Recognition of a DUF3253 domain by a nanobody

The target, a DUF3253 domain-containing protein from Novosphingobium, poses a problem of mixed chemistry. The site lies mostly on β-strands, where hydrophobic side chains are interspersed with acidic and basic ones. A binder must cover the nonpolar patches closely while leaving each charged or hydrogen-bonding group either a partner or access to water.

Target sequence, possibly one domain of the full protein: MKVDQRGARSEIVVDAELVNWMLVRDIDPFDHAKVRVRLAGQILKDRLGRFADRSWIITSPVRSRRHLIAAGAVVRTHGSTYRLLRRSDREDLELD

Starting nanobody: QVQLQESGGGLVQAGGSLRLSCKASGITSSILIATWYRQAPGKERELVALIFDDGIAATVDSVKGRFTISRDNVQNTVYLEMNNLKPEDTAVYYCNANFQGLPESYWGQGTQVTVSS

The predicted pose of the binder on its target:
């Protein structure tokens, strides 16, 4: 959690939205206790101008706990913060 | 049995392009999901891109707009087109694939990509 220059709690900045998103679990083959959870989905309203709307992306690993990842949530990754919209009908991925 | 063979790596100047291929052999079923990973010296393996059996493809932020993953279902081959290459893209690139009807994934041997400044 960041504190802004005025000492108040930092406002959570949403960098983009993700729609049709799913979890991507990237399991370390040498240490199965190390699971990196990412999101794949279509990006919308990218404030940084990196991607056109509806582009499919894979995020950096999520910093939020898995049970807090749901439609409507704001989820922080190592790279950006996303508002999650409708979850994909596609099954979550488990990559090894 | 099932083998994945990567090719297309090499030495290229910054700003240049390479096209990596990953050809599956020893199998008749289709690729269900394919991924490209890379591993630079002294770093953990990182996911770069993935593609589903229906052709939907996604890339990580660090390569978005520069790398494109694609597939040719007839040739059972997955590609990674890499444009505007940077020295930080230097790594061994590995493909991984799951096949319809098989429980495990398979890895290629890796292909070296070296980007000089």
């Amino acid at each position: 959690m960041k504190v802004d220059q005025r000492g108040a709690r930092s406002e959570i900045v949403v960098d983009a939205e993700l729609v049709n998103w799913m979890l991507v679990r990237d399991i370390d083959p040498f240490d199965h206790a190390k699971v990196r959870v990412r999101l794949a989905g279509q990006i919308l309203k990218d404030r940084l101008g990196r991607f056109a709307d509806r582009s499919w992306i894979i995020t950096s690993p999520v910093r939020s706990r898995r049970h807090l990842i749901a439609a409507g949530a704001v989820v922080r990754t190592h790279g950006s913060t996303y508002r999650l919209l409708r979850r994909s009908d596609r099954e979550d991925l488990e990559l090894d | 049995q099932v083998q994945l063979q990567e090719s297309g790596g090499g030495l290229v100047q910054a700003g240049g392009s390479l096209r990596l291929s990953c050809k599956a052999s020893g199998i008749t079923s289709s690729i269900l999901i394919a991924t490209w990973y890379r591993q630079a010296p002294g770093k953990e393996r990182e996911l770069v891109a993935l593609i589903f059996d229906d052709g939907i493809a996604a890339t990580v932020d660090s390569v978005k707009g520069r790398f494109t993953i694609s597939r040719d279902n007839v040739q059972n081959t997955v590609y990674l087109e890499m444009n505007n290459l940077k020295p930080e893209d230097t790594a061994v690139y590995y493909c991984n694939a799951n096949f319809q009807g098989l429980p495990e994934s398979y890895w290629g041997q890796g292909t070296q990509v070296t980007v000089s400044s």

All structures and binding effects described here are computed, and however plausible they seem, none has been measured. Residues are numbered sequentially along each chain, without an antibody numbering scheme, and CDR1, CDR2 and CDR3 are the nanobody's three variable loops. Each mutant is made from the best design so far and compared with it. At the outset that is the starting nanobody, which has no reliably predicted position on the target.

1. A58Q, in CDR2, is expected to hurt. A methyl group gives way to a longer, polar side chain, but neither version of the nanobody settles into a dependable binding mode. There are therefore no contacts to explain the difference, and Ala58 stays.

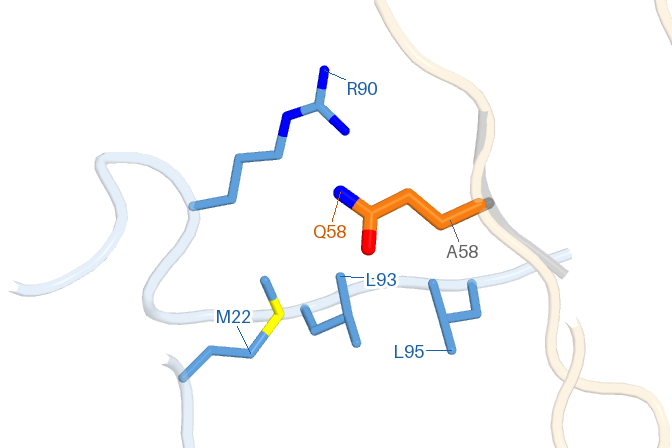
A58Q near target Met22, Arg90, Leu93 and Leu95, with the old binder laid onto the new pose; in the close-ups, old side chains are gray, new ones orange and target residues blue. These views use one predicted model apiece and draw its polar contacts as dashes; some don't hold up in repeat predictions, and the text doesn't count them.

2. T35W/I56V/N98R comes out far ahead in the prediction. A defined complex now appears, with a contribution from each CDR. The binder's Trp35 lies against target Leu95, its Val56 rests on target Trp56, and its Arg98 donates a hydrogen bond to the backbone of target Glu94. A broad indole ring suits a leucine surface, and arginine has the length to reach a backbone carbonyl, although the gain cannot be assigned to any one of the three. All are carried forward in the new best design so far.

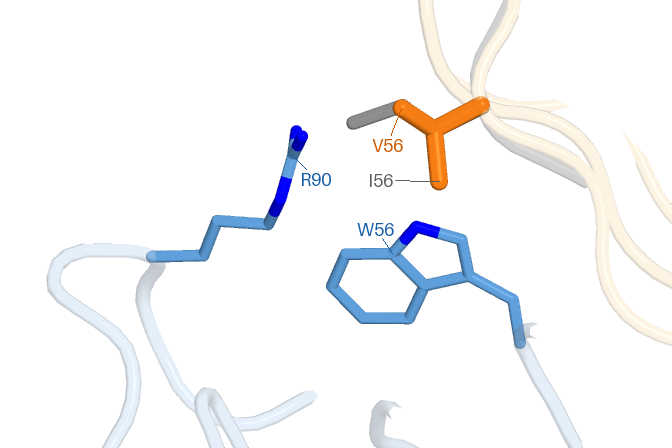
I56V, shown with target Trp56 and Arg90.

3. With A57Y/R98V, the nanobody is expected to be a much weaker binder, and the defined complex disappears. In the parent, binder Ala57 only grazes target Trp56, whereas Arg98 bonds to the backbone of target Glu94. A valine side chain cannot make that bond, which is a likely cause of the loss, though the bulk of the tyrosine may also count. Neither substitution is kept.

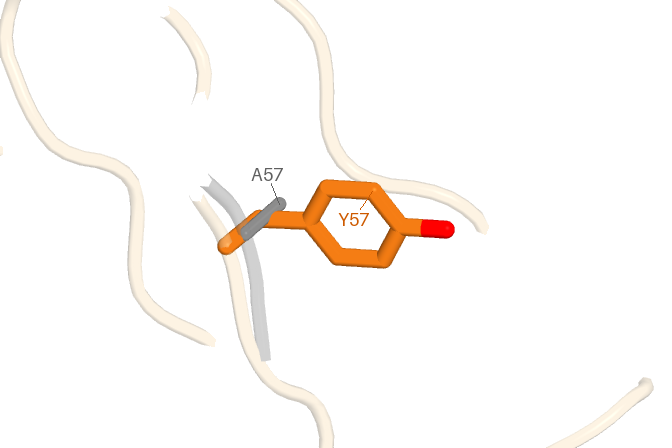
A57Y laid onto the earlier design's pose, with no target residue close enough to be drawn.

4. I33D/W35F/D54G ranks far worse and is set aside. The model can no longer place the nanobody with any certainty, and three interactions are disturbed at once. Aspartate puts a charge where binder Ile33 meets target Leu93, phenylalanine offers target Leu95 a smaller ring than Trp35 does, and glycine removes the salt bridge from binder Asp54 to target Arg90. Any of these could be costly.

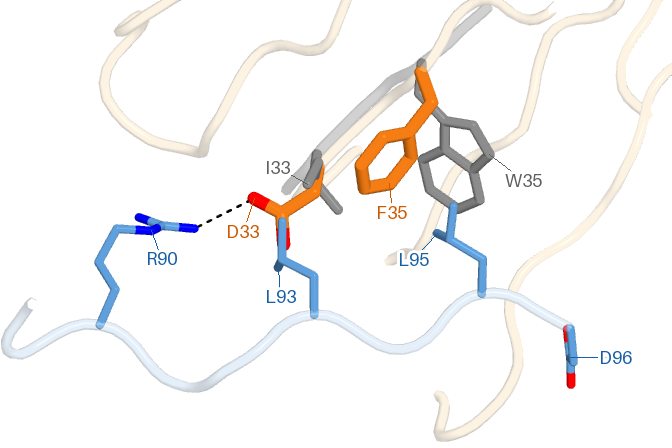
W35F and I33D, shown with target Arg90, Leu93, Leu95 and Asp96.

5. The CDR2 pair L50F/D54W falls far behind in the prediction, again without a settled binding mode. The binder's Leu50 sits against target Ile58 in the parent, and a rigid phenyl ring may fit that space poorly. Tryptophan at 54 could in principle stack on target Arg90, but it lacks the negative charge of the aspartate it replaces. The two effects cannot be separated, and the parent is retained.

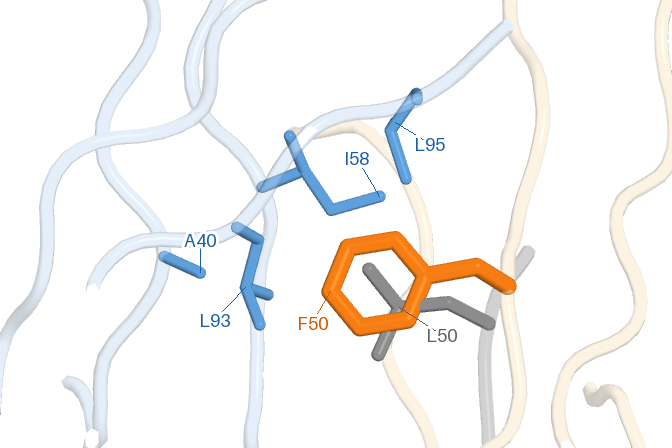
L50F, shown with target Ala40, Ile58, Leu93 and Leu95.

6. I33P/D54E/A57V is expected to hurt, and is not carried forward. Binder Pro33 loses the contact that isoleucine makes with target Leu93, and Glu54 fails to hold target Arg90, while Val57 brushes target Trp56 as lightly as alanine does. New packing by binder Leu50, Phe52 and Asp53, on target Leu93, Trp56 and Arg90 respectively, does not make up the difference. Since glutamate keeps the charge but adds a methylene group, the salt bridge may depend on reach as well, though the other substitutions could have displaced it.

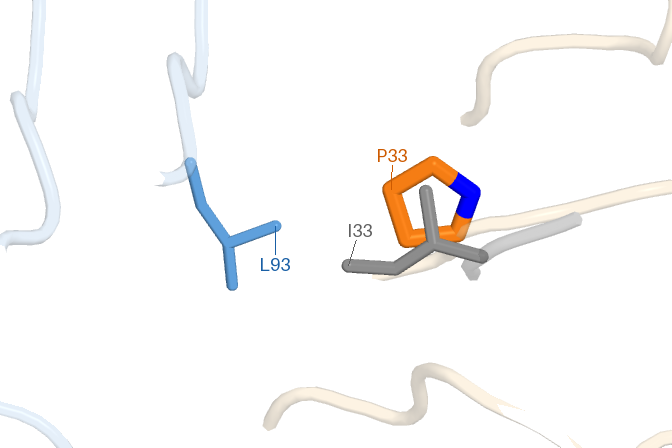
I33P, shown with target Leu93.

7. The single substitution T59H ranks better. At this CDR2 position, threonine and histidine make the same main-chain hydrogen bond with target Ile58, so the local contact does not explain the gain. The differences lie in the framework, where binder Arg45 gains a salt bridge to target Asp26 and binder Lys64 loses its packing and backbone hydrogen bond with target Arg50. A small adjustment in how the nanobody sits may be responsible. His59 joins the best design so far.

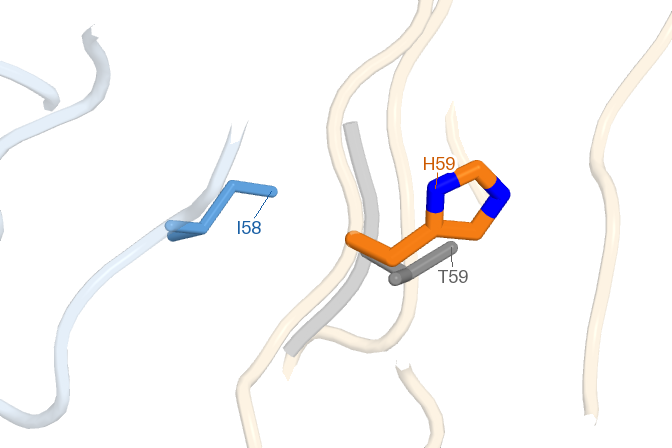
T59H, shown with target Ile58.

8. F52I/D53S is expected to make a stronger binder. Phe52 of the nanobody touches target Met22, Arg90 and Leu93, whereas Ile52 keeps only Leu93, and binder Val56 also loses contact with Arg90. In exchange, binder Ile33 reaches target Leu95, and binder Leu50 reaches target Val24 and Leu93. The smaller residue at 52 may let its neighbours settle more closely onto the hydrophobic patch. Neither aspartate nor serine at 53 has a lasting target contact, but removing that charge could still contribute. Both substitutions are carried forward.

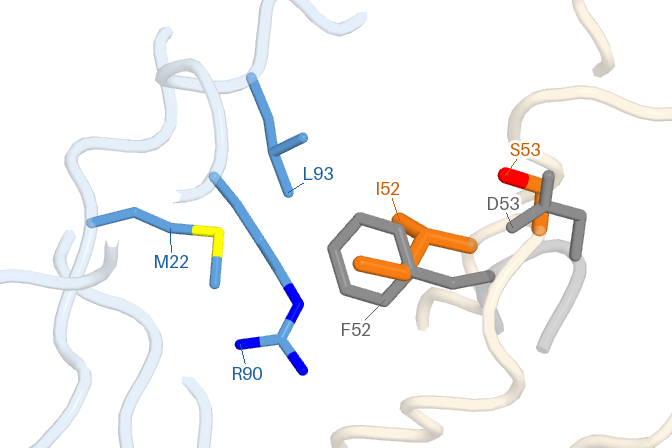
F52I and D53S, shown with target Met22, Arg90 and Leu93.

9. For D54Q/A58L/H59F, the predicted outcome is far worse. Locally the interface grows: binder Leu58 adds target Ala40 to the Trp56, Ile57 and Ile58 already touched by alanine, and binder Phe59 meets target Phe51 and adds a main-chain hydrogen bond to target Trp56. Binder Asp61 also gains hydrogen bonds to target Ile58 and Tyr82. However, neutral Gln54 lets go of target Arg90, binder Ile33 leaves target Leu93 and Leu95, and binder Leu50 leaves target Val24. Added contact on one side appears to be a poor trade for these losses, and the mutant is dropped.

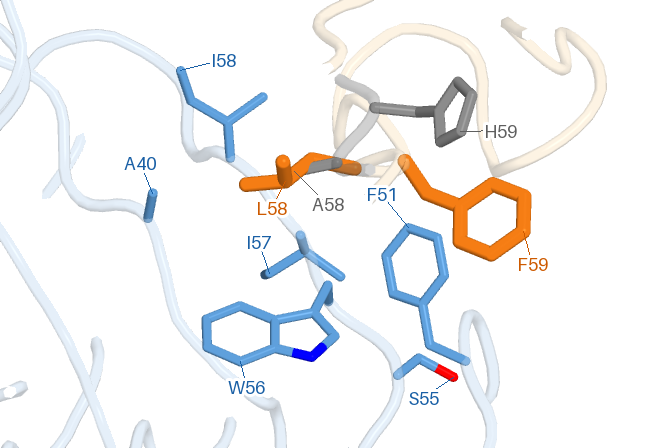
A58L and H59F, shown with target Ala40, Phe51, Ser55, Trp56, Ile57 and Ile58.

10. W35I/D54N/S105G also comes out far behind in the prediction. Binder Ile35 still meets target Leu95 but does not extend to Asp96 as tryptophan does, and Asn54 has only a glancing contact with target Arg90 in place of the salt bridge. Position 105, in CDR3, stays at the fringe of target Asp96 with either residue. Elsewhere, binder Leu47 loses target Arg38 and Leu95, binder Leu50 loses target Val24, and binder Arg45 comes near the like charge of target Arg36. The interface seems to loosen broadly, and none of the substitutions is kept.

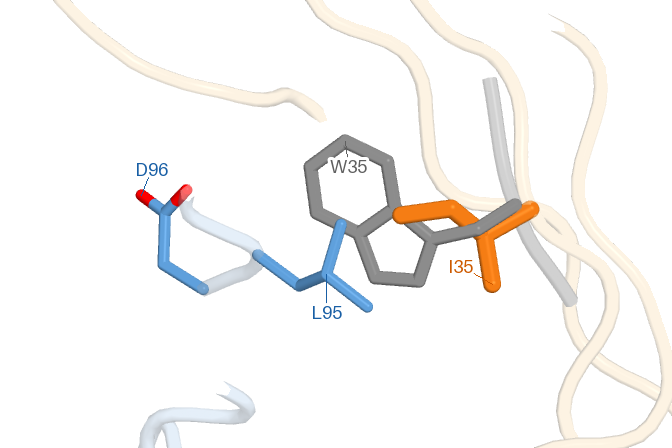
W35I, shown with target Leu95 and Asp96.

11. A58P/R98P is expected to hurt severely, and leaves no trustworthy model of the complex. In the parent, binder Ala58 lies along target Trp56, Ile57 and Ile58, next to the main-chain bond made by binder His59. Proline restricts the backbone and has no amide hydrogen, so it could distort this close approach. At 98 it also removes the side chain that bonds to target Glu94. The best design so far is unchanged.

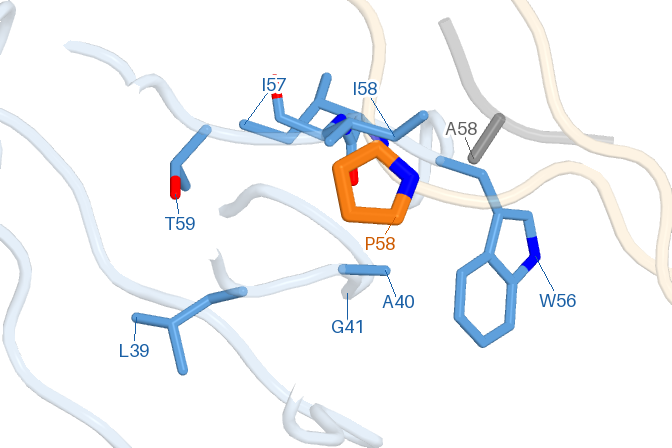
A58P laid onto the earlier design's pose, with target Leu39, Ala40, Gly41, Trp56, Ile57, Ile58 and Thr59.

12. A57M ranks about level with the best design so far. Methionine, like alanine, only skims target Trp56, which suggests that the extra length points away from the interface. Binder Ile52 picks up target Met22, while binder Ile33 and Leu50 lose target Leu95 and Val24 respectively. With no clear benefit, Ala57 stays. This tolerance makes the loss of Arg98 the more likely problem in mutant 3, although methionine is an imperfect guide to tyrosine.

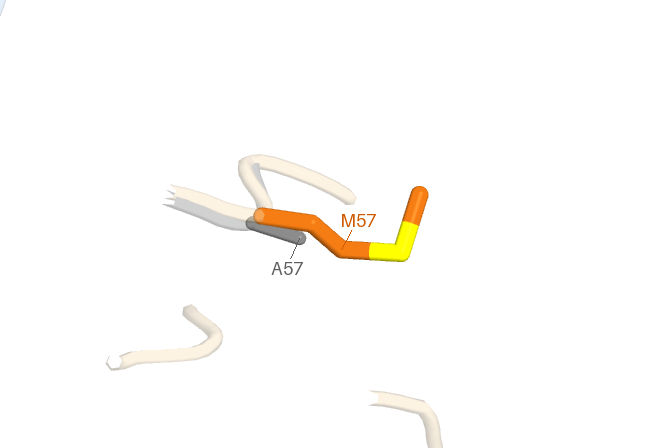
A57M, with no target residue close enough to be drawn.

13. Restoring two starting residues with W35T/R98N gives what is expected to be a far weaker binder. Thr35 and Asn98 make no persistent target contact, so the packing on target Leu95 and Asp96 and the hydrogen bond to target Glu94 are gone. The nanobody shifts position, and its Leu50 leaves target Val24. Val56 and the later gains evidently cannot compensate, which implies that Trp35, Arg98 or both help to anchor the complex. Both are retained.

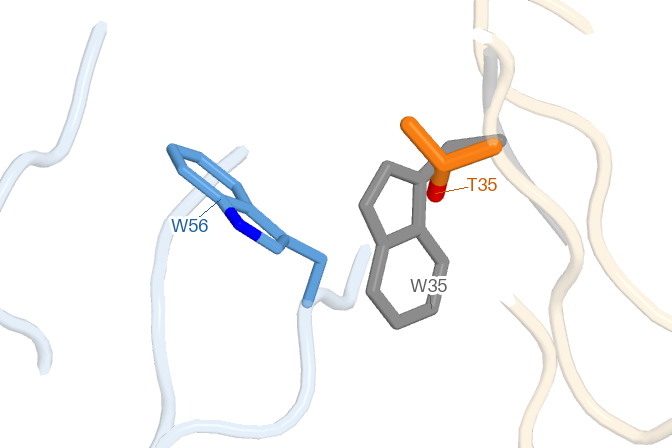
W35T near target Trp56, with the old binder laid onto the new pose.

14. D54N on its own ranks far worse, and the nanobody no longer has a dependable placement. Asparagine is nearly the same size and shape as aspartate and can still form hydrogen bonds, but it is neutral. This comparison points to the negative charge facing target Arg90 as the important property. It also shows that losing this carboxylate could by itself account for the poor result of mutant 10. Asp54 stays.

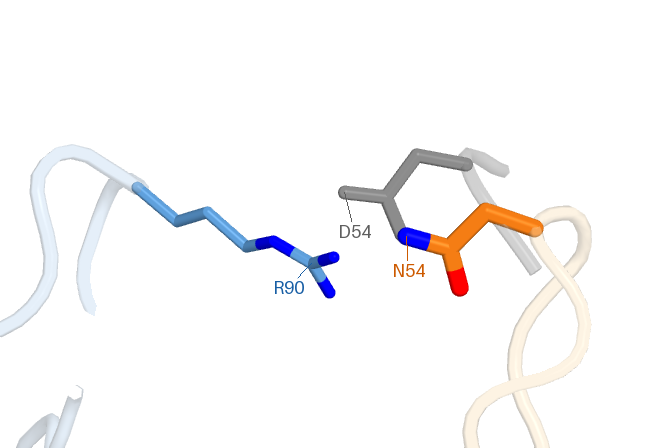
D54N, shown with target Arg90.

15. The prediction puts D54W/R98S far behind, with no well-defined complex. Tryptophan removes the salt bridge to target Arg90, and serine is probably too short to replace the bond from binder Arg98 to the backbone of target Glu94. Given the effect of losing the charge at 54 alone, this mutant says little about position 98 separately. It is discarded.

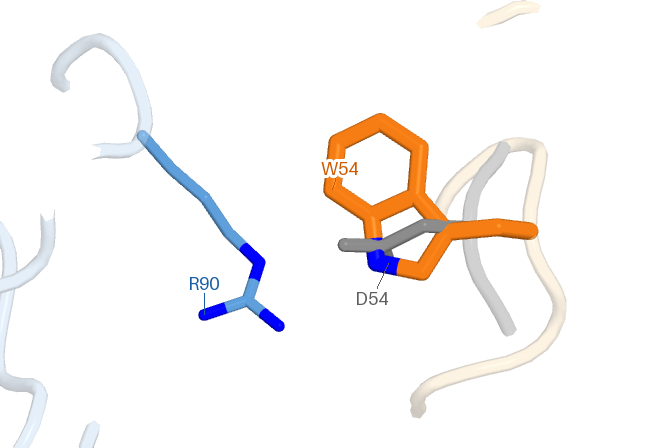
D54W laid onto the earlier design's pose, with target Arg90.

16. I33Y/A58R/R98K is expected to do great harm to binding, and its position on the target is uncertain. Tyrosine brings a large ring to the place where binder Ile33 fits against target Leu93 and Leu95. Arginine introduces length and charge where binder Ala58 lies close against target Trp56, Ile57 and Ile58. Lysine preserves the charge at 98, but has less reach and fewer hydrogen-bond donors than arginine to offer target Glu94. No single cause can be identified, and all three are rejected.

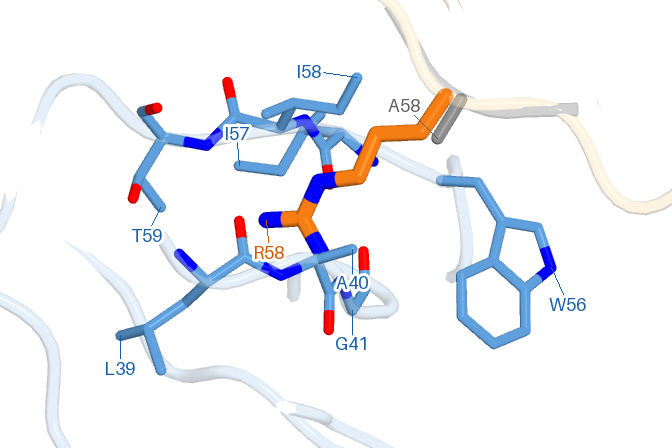
A58R laid onto the earlier design's pose, with target Leu39, Ala40, Gly41, Trp56, Ile57, Ile58 and Thr59.

17. With D54K, the nanobody ranks far worse and loses its defined binding mode. The substitution places a positive charge where the binder's aspartate pairs with target Arg90, presumably turning attraction into repulsion. Since neutral asparagine is also very damaging, the missing salt bridge may be explanation enough. Asp54 is kept.

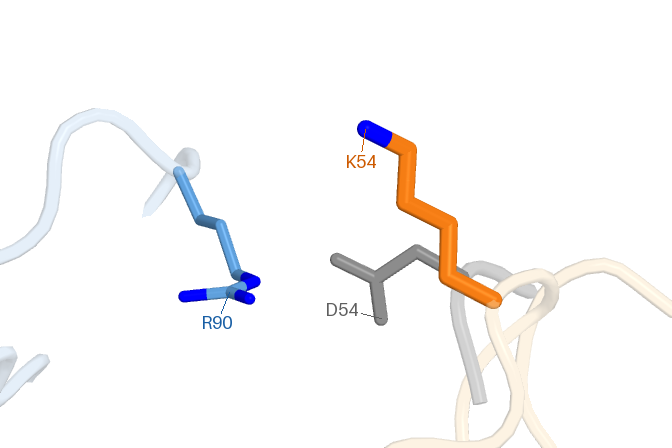
D54K laid onto the earlier design's pose, with target Arg90.

The best design overall is mutant 8, which carries T35W/F52I/D53S/I56V/T59H/N98R. It ranks far better than the starting nanobody, and its interface is predicted with confidence.

Final nanobody: QVQLQESGGGLVQAGGSLRLSCKASGITSSILIAWWYRQAPGKERELVALIISDGVAAHVDSVKGRFTISRDNVQNTVYLEMNNLKPEDTAVYYCNARFQGLPESYWGQGTQVTVSS

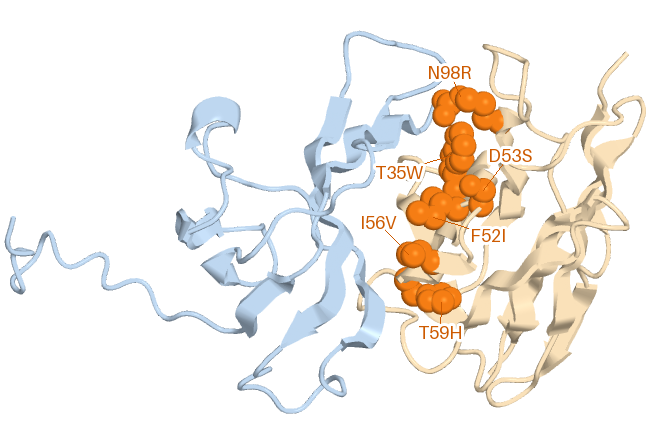
The whole final complex, with the target in pale blue, the binder in pale orange and the side chains that differ from the start as orange spheres.

For this target, the predictions favor hydrophobic packing held in place by specific polar bonds. Target Leu93 and Leu95, with Val24 and Ile58, are covered by the binder's Ile33, Trp35, Leu47, Leu50 and Ile52. The favored arrangement has a large indole at 35 and aliphatic side chains at the other positions. The clearest polar requirement is aspartate at 54, opposite target Arg90, since every replacement ranks worse, including two made singly. Arginine at 98, bonded to the backbone of target Glu94, is favored too, although it is never changed alone.

Along target Trp56 to Ile58, the preferred binder residues are a compact Val56 and Ala58, followed by His59, which pairs with the target's main chain. The framework completes the modelled interface: binder Tyr37 hydrogen-bonds to target Asp26, binder Glu44 pairs with target Lys34 and Arg36, and binder Asp61 pairs with target Arg50. These framework residues are never varied, so their individual worth is unknown. Binder position 57 accepts methionine without predicted gain.

The predictions argue most firmly against neutralizing or reversing the charge at binder position 54. With less certainty, because the evidence comes mostly from combined substitutions, they also argue against shrinking Trp35, replacing Ile33 or Arg98, and enlarging Ala58. New contacts are unlikely to pay if they cost the binder its hold on target Arg90, Leu93 and Leu95.